# Minibinder design against a DUF6973 domain-containing protein

The target was a DUF6973 domain-containing protein from Flavobacteriaceae.

Target sequence: MKIWSRLKKLSIKQLLNLGVVFIQRPLLIRPTLKATSKTMSISQKEFGSAQHKNGKPNAFRHALWNILLANVAYTKNEAAATDWAEQVTTLHEKLAPNAPLETVMDLHNNMVGRQFFSETLDLSEKELIQFLKEKSSNAKQITKVEDVERYPNELVYI

Starting binder: DEELKEEMEKVKKEVAKALIALLKFSEGDPDFDFDDDDDDDDEDDPDFQELYKIFKGDNPFFDDLIKKYLKKLR

The two are predicted to dock like this:
Amino acid sequence: MKIWSRLKKLSIKQLLNLGVVFIQRPLLIRPTLKATSKTMSISQKEFGSAQHKNGKPNAFRHALWNILLANVAYTKNEAAATDWAEQVTTLHEKLAPNAPLETVMDLHNNMVGRQFFSETLDLSEKELIQFLKEKSSNAKQITKVEDVERYPNELVYI
Amino acid sequence: DEELKEEMEKVKKEVAKALIALLKFSEGDPDFDFDDDDDDDDEDDPDFQELYKIFKGDNPFFDDLIKKYLKKLR
């Protein structure tokens, strides 16, 4: 129901252009789906429905997603891996536009999550979850778009 | 060729599934579960069918890009 209402806001040309992100790396499509599903599953297990609000659990979900997406593309080059995560999560924000403050929060947490990638490379899944729970528990509250500039290396919430 | 045509259709289905998954990430569908070997259930989704129709349609630019990137895998 809600998916169709979002799809109706996009032209056929816009949808085709968004699909181009995936056809550039066809071998990453299925692993990206798995990483996205795993992010939702872990976040549901840890936080339930709170993950879908604008609080600290949403910051956890976005950071985890970016790390798992970067892992999908990682071979030897961390920058190439985080570039894939950025492409996918930026595409997601275009597909599901939100209010400006929510969009800025999500893009910010995506970027901060990618910053954590190098220090999380050798962590087990349990260690990664605990690392991100600590980061999200320390997330900083924002009330306006400009506030993210105050917290360049920290997760944020509304 | 028939083999390339089949590969292109697979890519179009996978792209449609990917875009649906990104939208479901926003909506918080906890029942969403993508399995490698369970393609048929996803294809019954009406939202997938609507999006797949768009990618399946006659779009030479989109098709040429898919061909380009499939050839890079060789």
């Amino acid at each position: 129901m809600k998916i169709w209402s979002r799809l109706k806001k996009l032209s056929i040309k816009q949808l085709l252009n968004l699909g181009v992100v995936f056809i550039q790396r066809p071998l990453l499509i299925r692993p990206t789906l798995k990483a996205t599903s795993k992010t939702m599953s872990i976040s549901q297990k840890e936080f339930g429905s709170a993950q879908h609000k604008n609080g600290k659990p949403n910051a956890f979900r976005h950071a985890l997603w970016n790390i798992l997406l970067a892992n999908v593309a990682y071979t030897k080059n961390e920058a190439a891996a985080t570039d894939w995560a950025e492409q996918v999560t930026t595409l997601h924000e275009k597909l599901a536009p939100n209010a400006p403050l929510e969009t800025v929060m999500d893009l910010h947490n995506n970027m901060v999550g990618r910053q954590f990638f190098s220090e999380t490379l050798d962590l087990s899944e349990k260690e990664l979850i605990q690392f991100l729970k600590e980061k999200s528990s320390n997330a900083k509250q924002i009330t306006k778009v400009e506030d993210v500039e105050r917290y360049p290396n920290e997760l944020v919430y509304i | 060729d028939e083999e390339l045509k089949e590969e292109m259709e697979k890519v179009k289905k996978e792209v449609a599934k990917a875009l649906i998954a990104l939208l479901k990430f926003s909506e918080g569908d906890p029942d969403f579960d993508f399995d490698d070997d369970d393609d048929d259930d996803d294809e019954d989704d009406p939202d997938f069918q609507e999006l797949y129709k768009i990618f399946k349609g006659d779009n030479p630019f989109f098709d040429d890009l898919i061909k380009k990137y499939l050839k890079k895998l060789r």

All structures were computed, and every statement about binding is a prediction drawn from a modelled interface, not a measurement.

## The Arg30 region and the target's N-terminal patch

Trial 1, M8E+E14Q, was predicted to bind about as tightly as the starting design, which remained the reference. Binder position 8, in helix 1, made no lasting contact as either residue. Further along that helix, Gln14 still touched target Ile29 but lacked the charge for Glu14's salt bridge to Arg30. Binder Asp36 and Asp39 lost their bridges to that arginine too, suggesting that these ion pairs contributed little.

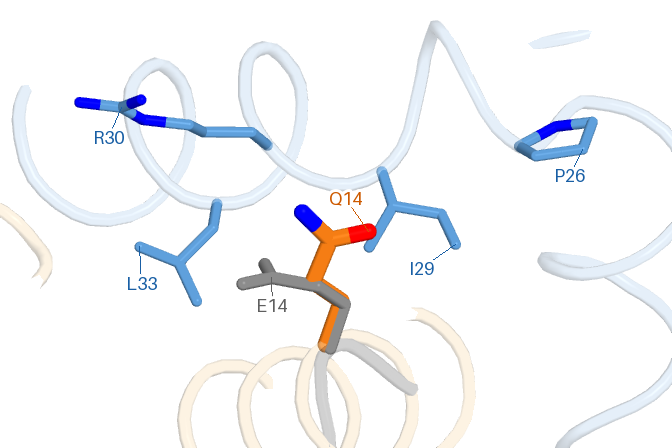
E14Q, with the old side chain in gray, the new one in orange and target Pro26, Ile29, Arg30 and Leu33 in blue. Each close-up shows one of several predicted models, with close polar atoms joined by dashes; the discussion ignores those that don't recur across predictions.

Trial 2 introduced P30Q+I54D and was predicted to bind far more weakly. In the loop after helix 1, Gln30 gave up the proline's contact with target Gln44. In helix 3, Ile54 had rested against target Ile12, whereas aspartate only grazed Ile12 and Leu15. A charge beside these nonpolar side chains was a plausible cost, though the loop mutation may have shared the blame.

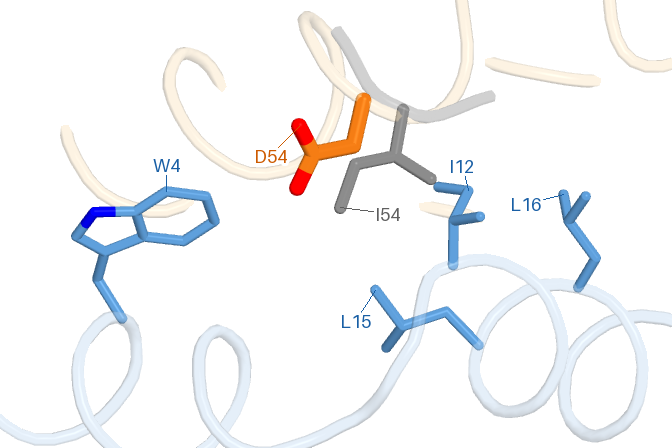
I54D beside target Trp4, Ile12, Leu15 and Leu16.

With P30F+D47F, trial 3 left predicted binding essentially unchanged. Binder Phe30 lay against target Met40 instead of Gln44. In helix 3, Asp47 had touched only target Ile3, while Phe47 also reached Met1, Trp4 and Leu7. The ring seemed suited to this hydrophobic patch, and the contacts did not explain the lack of gain.

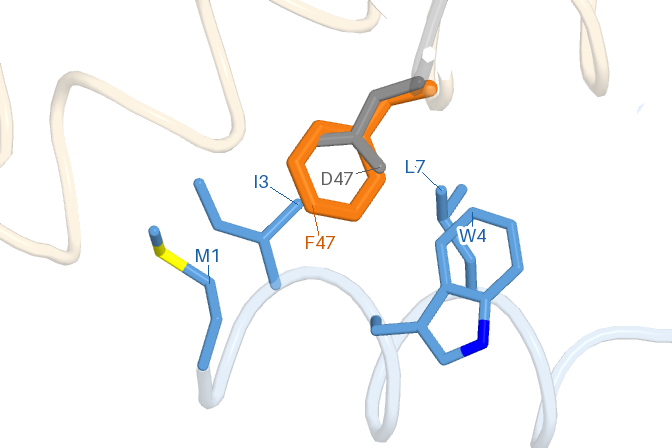
D47F with target Met1, Ile3, Trp4 and Leu7.

Trial 4 placed A18S+L23F in helix 1, and the variant was predicted to bind much more weakly. Ser18 kept the alanine's contact with target Phe22 but lost Leu33. Phe23 retained target Ile3 and Arg6, exchanging Leu7 and Leu95 for Ala96. Either a hydroxyl in a nonpolar setting or a rigid ring in a space fitted to leucine could have been responsible.

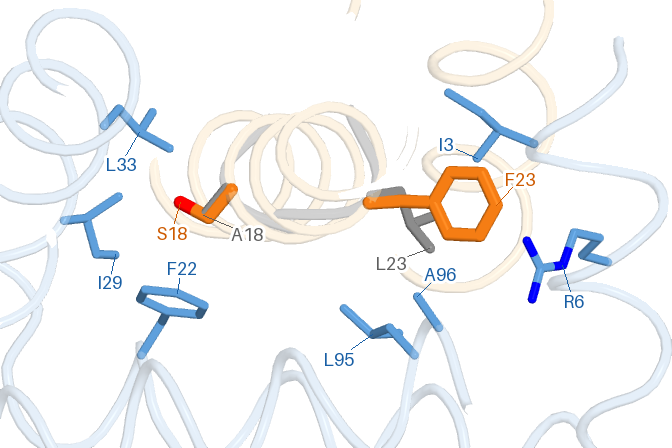
L23F and A18S among target Ile3, Arg6, Phe22, Leu33, Leu95 and Ala96.

Weaker binding was predicted for trial 5, E14Y+A21D, both in helix 1. Tyr14 stayed against target Ile29 and Arg30 without the salt bridge. Ala21 had only brushed target Leu33 and Thr36, and Asp21 pressed a charged side chain against that leucine, possibly an unfavorable pairing. Binder Leu22 also lost its packing against target His92, and the bridges from binder Asp36 to target Lys34 and binder Asp39 to target Arg30 disappeared, leaving no single cause.

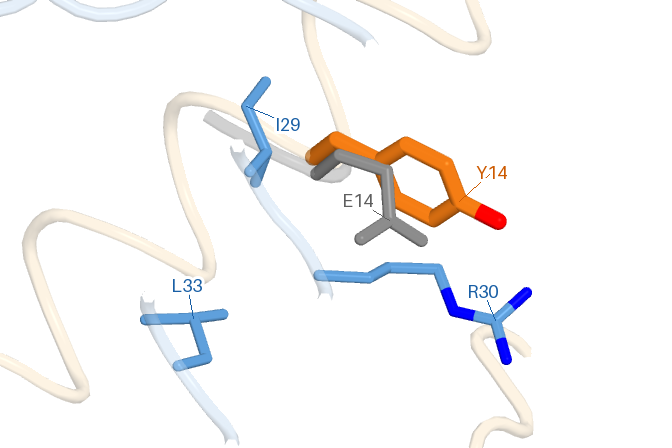
E14Y next to target Ile29, Arg30 and Leu33.

## Binder helices 3 and 4 and the loop after helix 1

Trial 6, E50Y+Y69S, was predicted to bind more tightly and became the reference. In helix 3, Tyr50 kept the glutamate's contact with target Trp4 and added Leu7, offering an aromatic face to a nonpolar surface. In helix 4, Tyr69 had leaned on target Ile23, Gln24 and Pro26; the smaller serine kept Pro26 and hydrogen-bonded to the backbone of Ile23. Binder Val15, Asp47 and Ile54 also gained contacts with target Phe22, Leu7 and Leu16, respectively. Either mutation could have supplied the benefit, and both were carried forward.

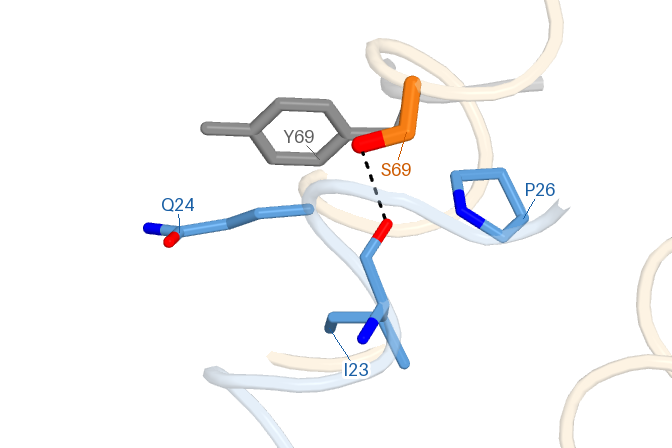
Y69S alongside target Ile23, Gln24 and Pro26.

Adding F34Y+I54V in trial 7 made no appreciable difference to predicted binding, so the reference stood. In the binder's loop, Tyr34 remained against target Leu33 and Lys34 and formed a hydrogen bond to Arg30, but lost the backbone hydrogen bond to Ser37. Binder Val54 preserved the isoleucine's contacts with target Ile12 and Leu16 and added Leu15. A slightly smaller branched side chain appeared adequate there.

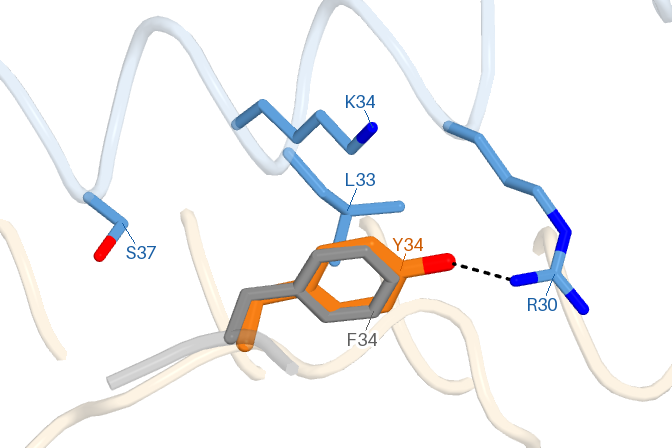
F34Y near target Arg30, Leu33, Lys34 and Ser37.

In trial 8, P30A+D47A was predicted to bind on a par with the reference and was not kept. Ala30 barely reached target Gln44, the proline's partner, and Ala47 only skimmed target Ile3, Trp4 and Leu7, where aspartate had sat against Ile3 and Leu7. Since both could be trimmed together without evident cost, neither original side chain seemed essential.

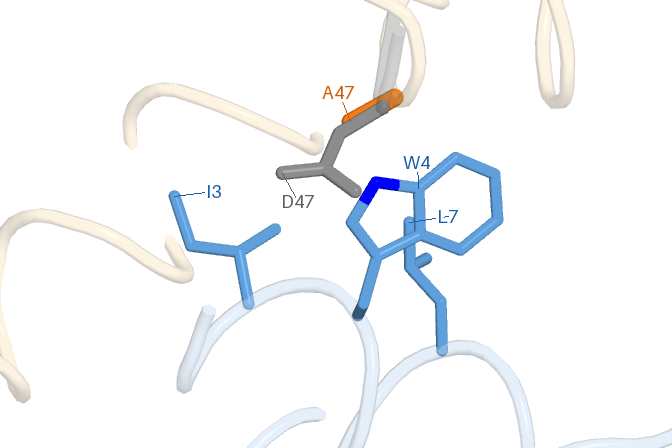
D47A facing target Ile3, Trp4 and Leu7.

Trial 9 changed helix 3 with Y50R+I54W, giving a design predicted to bind far more weakly. Arg50 held on to target Trp4 but not Leu7, and Trp54 touched target Ile12 and Leu15 in place of Ile12 and Leu16. In helix 1, Val15 lost target Gly19 and Phe22, while Leu19 traded target Leu95 for Leu18. The bulky indole, the new charge or both may have altered how the helices sat on the target.

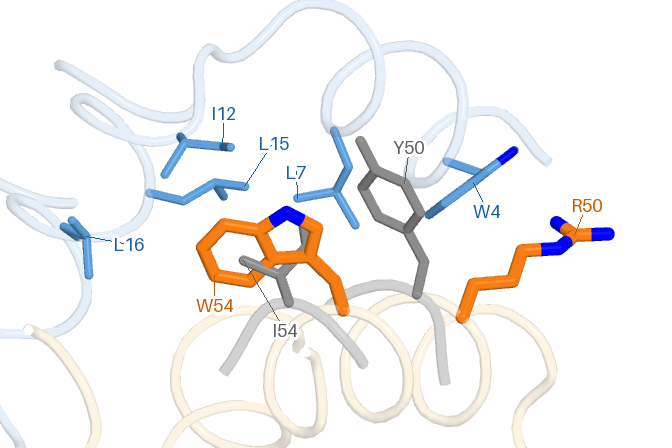
I54W and Y50R with target Trp4, Leu7, Ile12, Leu15 and Leu16.

## Around target Met40 and Ile23

The F25N+F62W variant of trial 10 was predicted to bind more weakly. Phe25, near the end of binder helix 1, had nestled among target Thr36, Thr39, Met40, Arg61, Trp65 and His92, with a backbone hydrogen bond to Arg61. Asparagine kept only Thr36 and Met40, and binder Ser26 lost its hydrogen bond to target His92. In helix 4, Trp62 retained target Leu16, Gly19 and Ile23 and added a hydrogen bond to the Leu16 backbone. The underfilled pocket at position 25 was thus the likelier cause, although it was not tested alone.

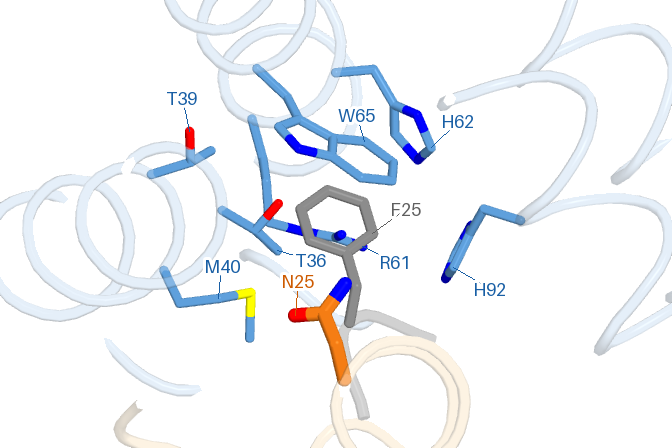
F25N amid target Thr36, Thr39, Met40, Arg61, Trp65 and His92.

Trial 11 combined F32W+L65T, which was predicted to bind more tightly and replaced the reference. In the loop, Trp32 covered target Ser37 and Met40, as phenylalanine had. In helix 4, Thr65 kept target Ile23 but released Val20. Binder Asp33 gained a hydrogen bond to target Ser37, and binder Asn59 recovered a contact with target Leu16 lost in trial 6. The larger ring may have seated the loop better, but the effects could not be separated. Both mutations joined E50Y+Y69S.

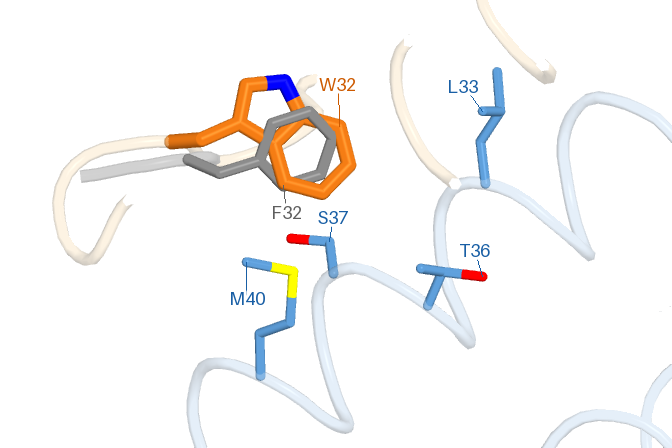
F32W beside target Leu33, Thr36, Ser37 and Met40.

For trial 12, V15E+F25Q, the prediction was much weaker binding. The variant could not be placed reliably on the target, so its contacts were unknown. In the reference, binder Val15 lay against target Gly19 and Phe22, and binder Phe25 filled the pocket lined by Met40, Trp65 and His92. Making both helix 1 positions polar probably removed important hydrophobic packing.

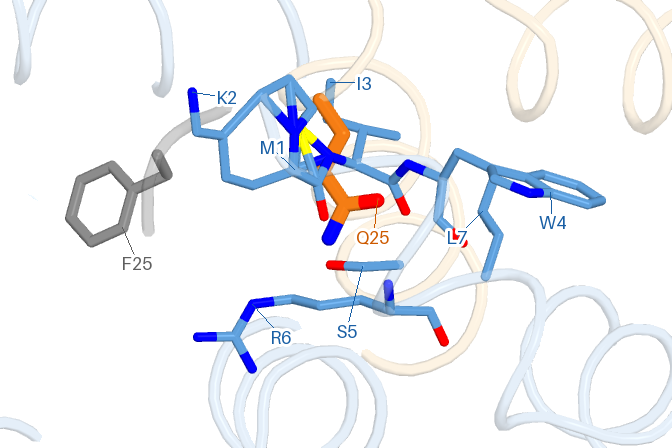
F25Q, with the variant laid onto the earlier design's pose and target Met1 through Leu7 drawn.

## The target's Ile12 to Ile23 face and its surroundings

Trial 13, K17H+F55R, was predicted to bind far more weakly than the reference. No trustworthy bound arrangement emerged, leaving only the old contacts as evidence. Lys17 in helix 1 had scarcely met target Leu33, while Phe55 in helix 3 had rested on target Leu16. A charged arginine against that leucine was a reasonable suspect, though an effect of the histidine could not be excluded.

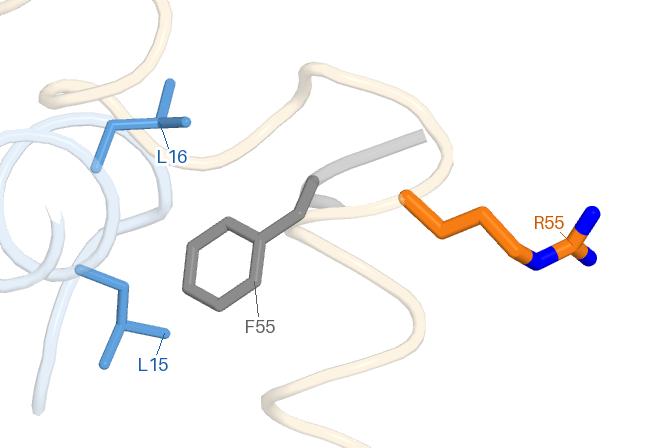
F55R near target Leu15 and Leu16, with the variant laid onto the earlier design's pose.

Predicted binding held steady in trial 14, I54V+I66L, and the reference was retained. Binder Val54 again added target Leu15 to Ile12 and Leu16, and Leu66 in helix 4 touched target Ile23 just as isoleucine had. Binder Tyr50 and Phe55 also reached target Leu15, and Phe55 took over target Gly19 from binder Val15. These aliphatic swaps apparently rearranged the packing without improving it.

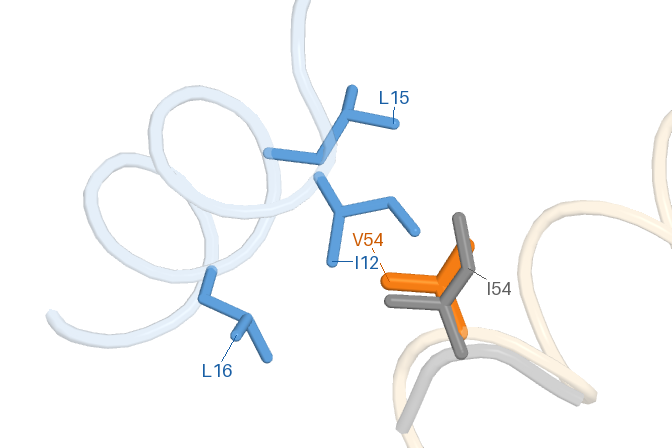
I54V against target Ile12, Leu15 and Leu16.

Trial 15 put E14K+L19F into helix 1; it was predicted to bind about as tightly as the reference and was not carried forward. Phe19 kept the leucine's partners, target Phe22 and Leu95, and extended to Leu15, Leu18, Gly19 and Leu91. Lys14 still touched target Ile29 and Arg30, but the bridges to Arg30 from binder positions 14 and 39 were gone. Broader hydrophobic contact might have offset the charge reversal, or both mutations might have mattered little, in keeping with trial 1.

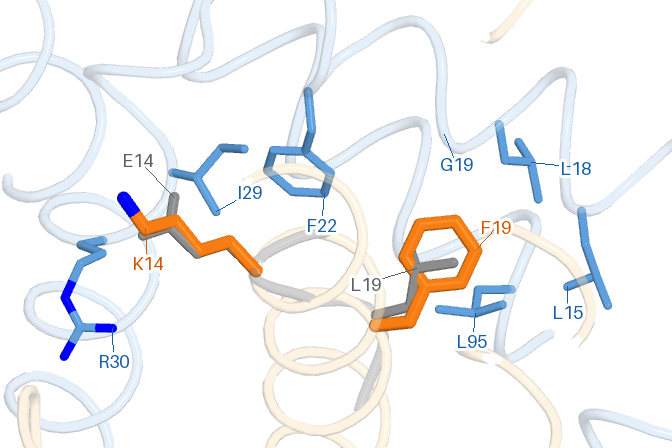
L19F and E14K among target Leu15, Leu18, Gly19, Phe22, Ile29, Arg30 and Leu95.

D39E+G57M, in trial 16, brought no clear shift in predicted binding and left the reference in place. In helix 2, Glu39 lost the aspartate's salt bridge to target Arg30 and found no stable partner. Met57, in the loop after helix 3, reached target Ile12 where glycine had made no lasting contact, while binder Asn59 lost target Leu16. These exchanges seemed either minor or mutually cancelling.

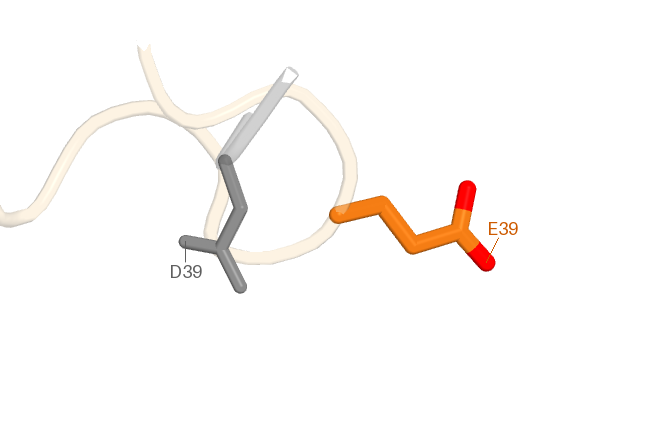
D39E, with the old binder laid onto the new pose and no target residue close enough to be drawn.

Trial 17 paired I54V+F62S and was predicted to bind much more weakly. Binder Val54 touched target Ile12, Leu15 and Leu16, as in its earlier appearances. Phe62 in helix 4 had spanned target Leu16, Gly19 and Ile23, whereas serine made only glancing contact with Leu16 and Ile23. Because I54V had been tolerated in trials 7 and 14, F62S was the probable cause. Glycine leaves a hollow on a helix surface, which a ring can cover and a small polar side chain cannot.

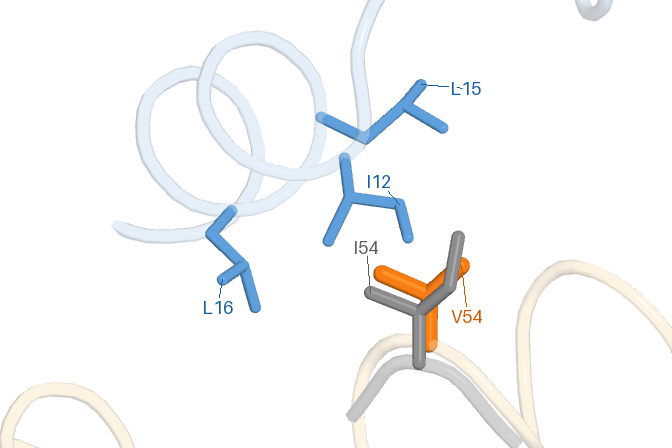
I54V with target Ile12, Leu15 and Leu16.

## The interface as a whole

The best design was that of trial 11, carrying F32W+E50Y+L65T+Y69S. It was predicted to bind far more tightly than the starting binder, and its interface was modelled with confidence.

Final binder: DEELKEEMEKVKKEVAKALIALLKFSEGDPDWDFDDDDDDDDEDDPDFQYLYKIFKGDNPFFDDTIKKSLKKLR

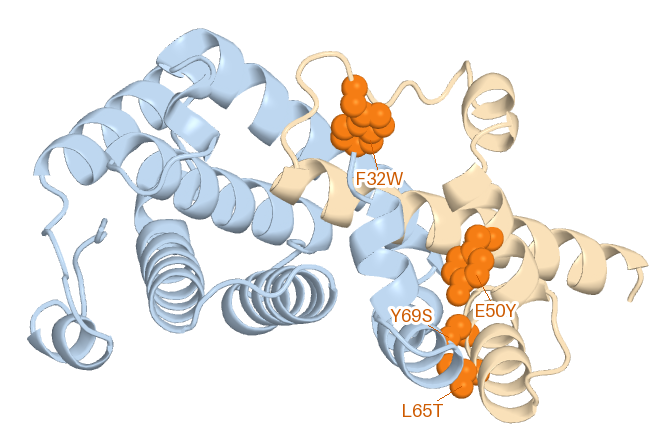
The whole final complex, with the target in pale blue, the binder in pale orange and the side chains that differ from the start as orange spheres.

The predictions favored a largely hydrophobic interface, although paired mutations made each position's preference an inference. On binder helix 1, that meant nonpolar Val15, Ala18, Leu19 and Leu22 around target Phe22, leucine at position 23 against target Leu7 and Leu95, and an aromatic ring at position 25 among target Met40, Arg61, Trp65 and His92. Along the target's Ile12 to Ile23 face, they favored isoleucine or valine at binder position 54 and phenylalanine at 55 and 62.

Each predicted gain paired a larger aromatic side chain with a smaller polar one on helix 4. Binder Tyr50, against target Trp4 and Leu7, came with Ser69, which bonded to the target backbone. Binder Trp32, over target Ser37 and Met40, came with Thr65. Binder positions 30 and 47 and the salt bridges to target Arg30 looked more negotiable, and extra contacts alone did not ensure tighter predicted binding.

The predictions argued against designs that put polar or charged side chains at binder positions 15, 18, 21, 25, 54, 55 or 62. They also gave reason for caution with arginine at 50 and with bulky rings at 23 or 54, where aliphatic side chains already appeared to fit.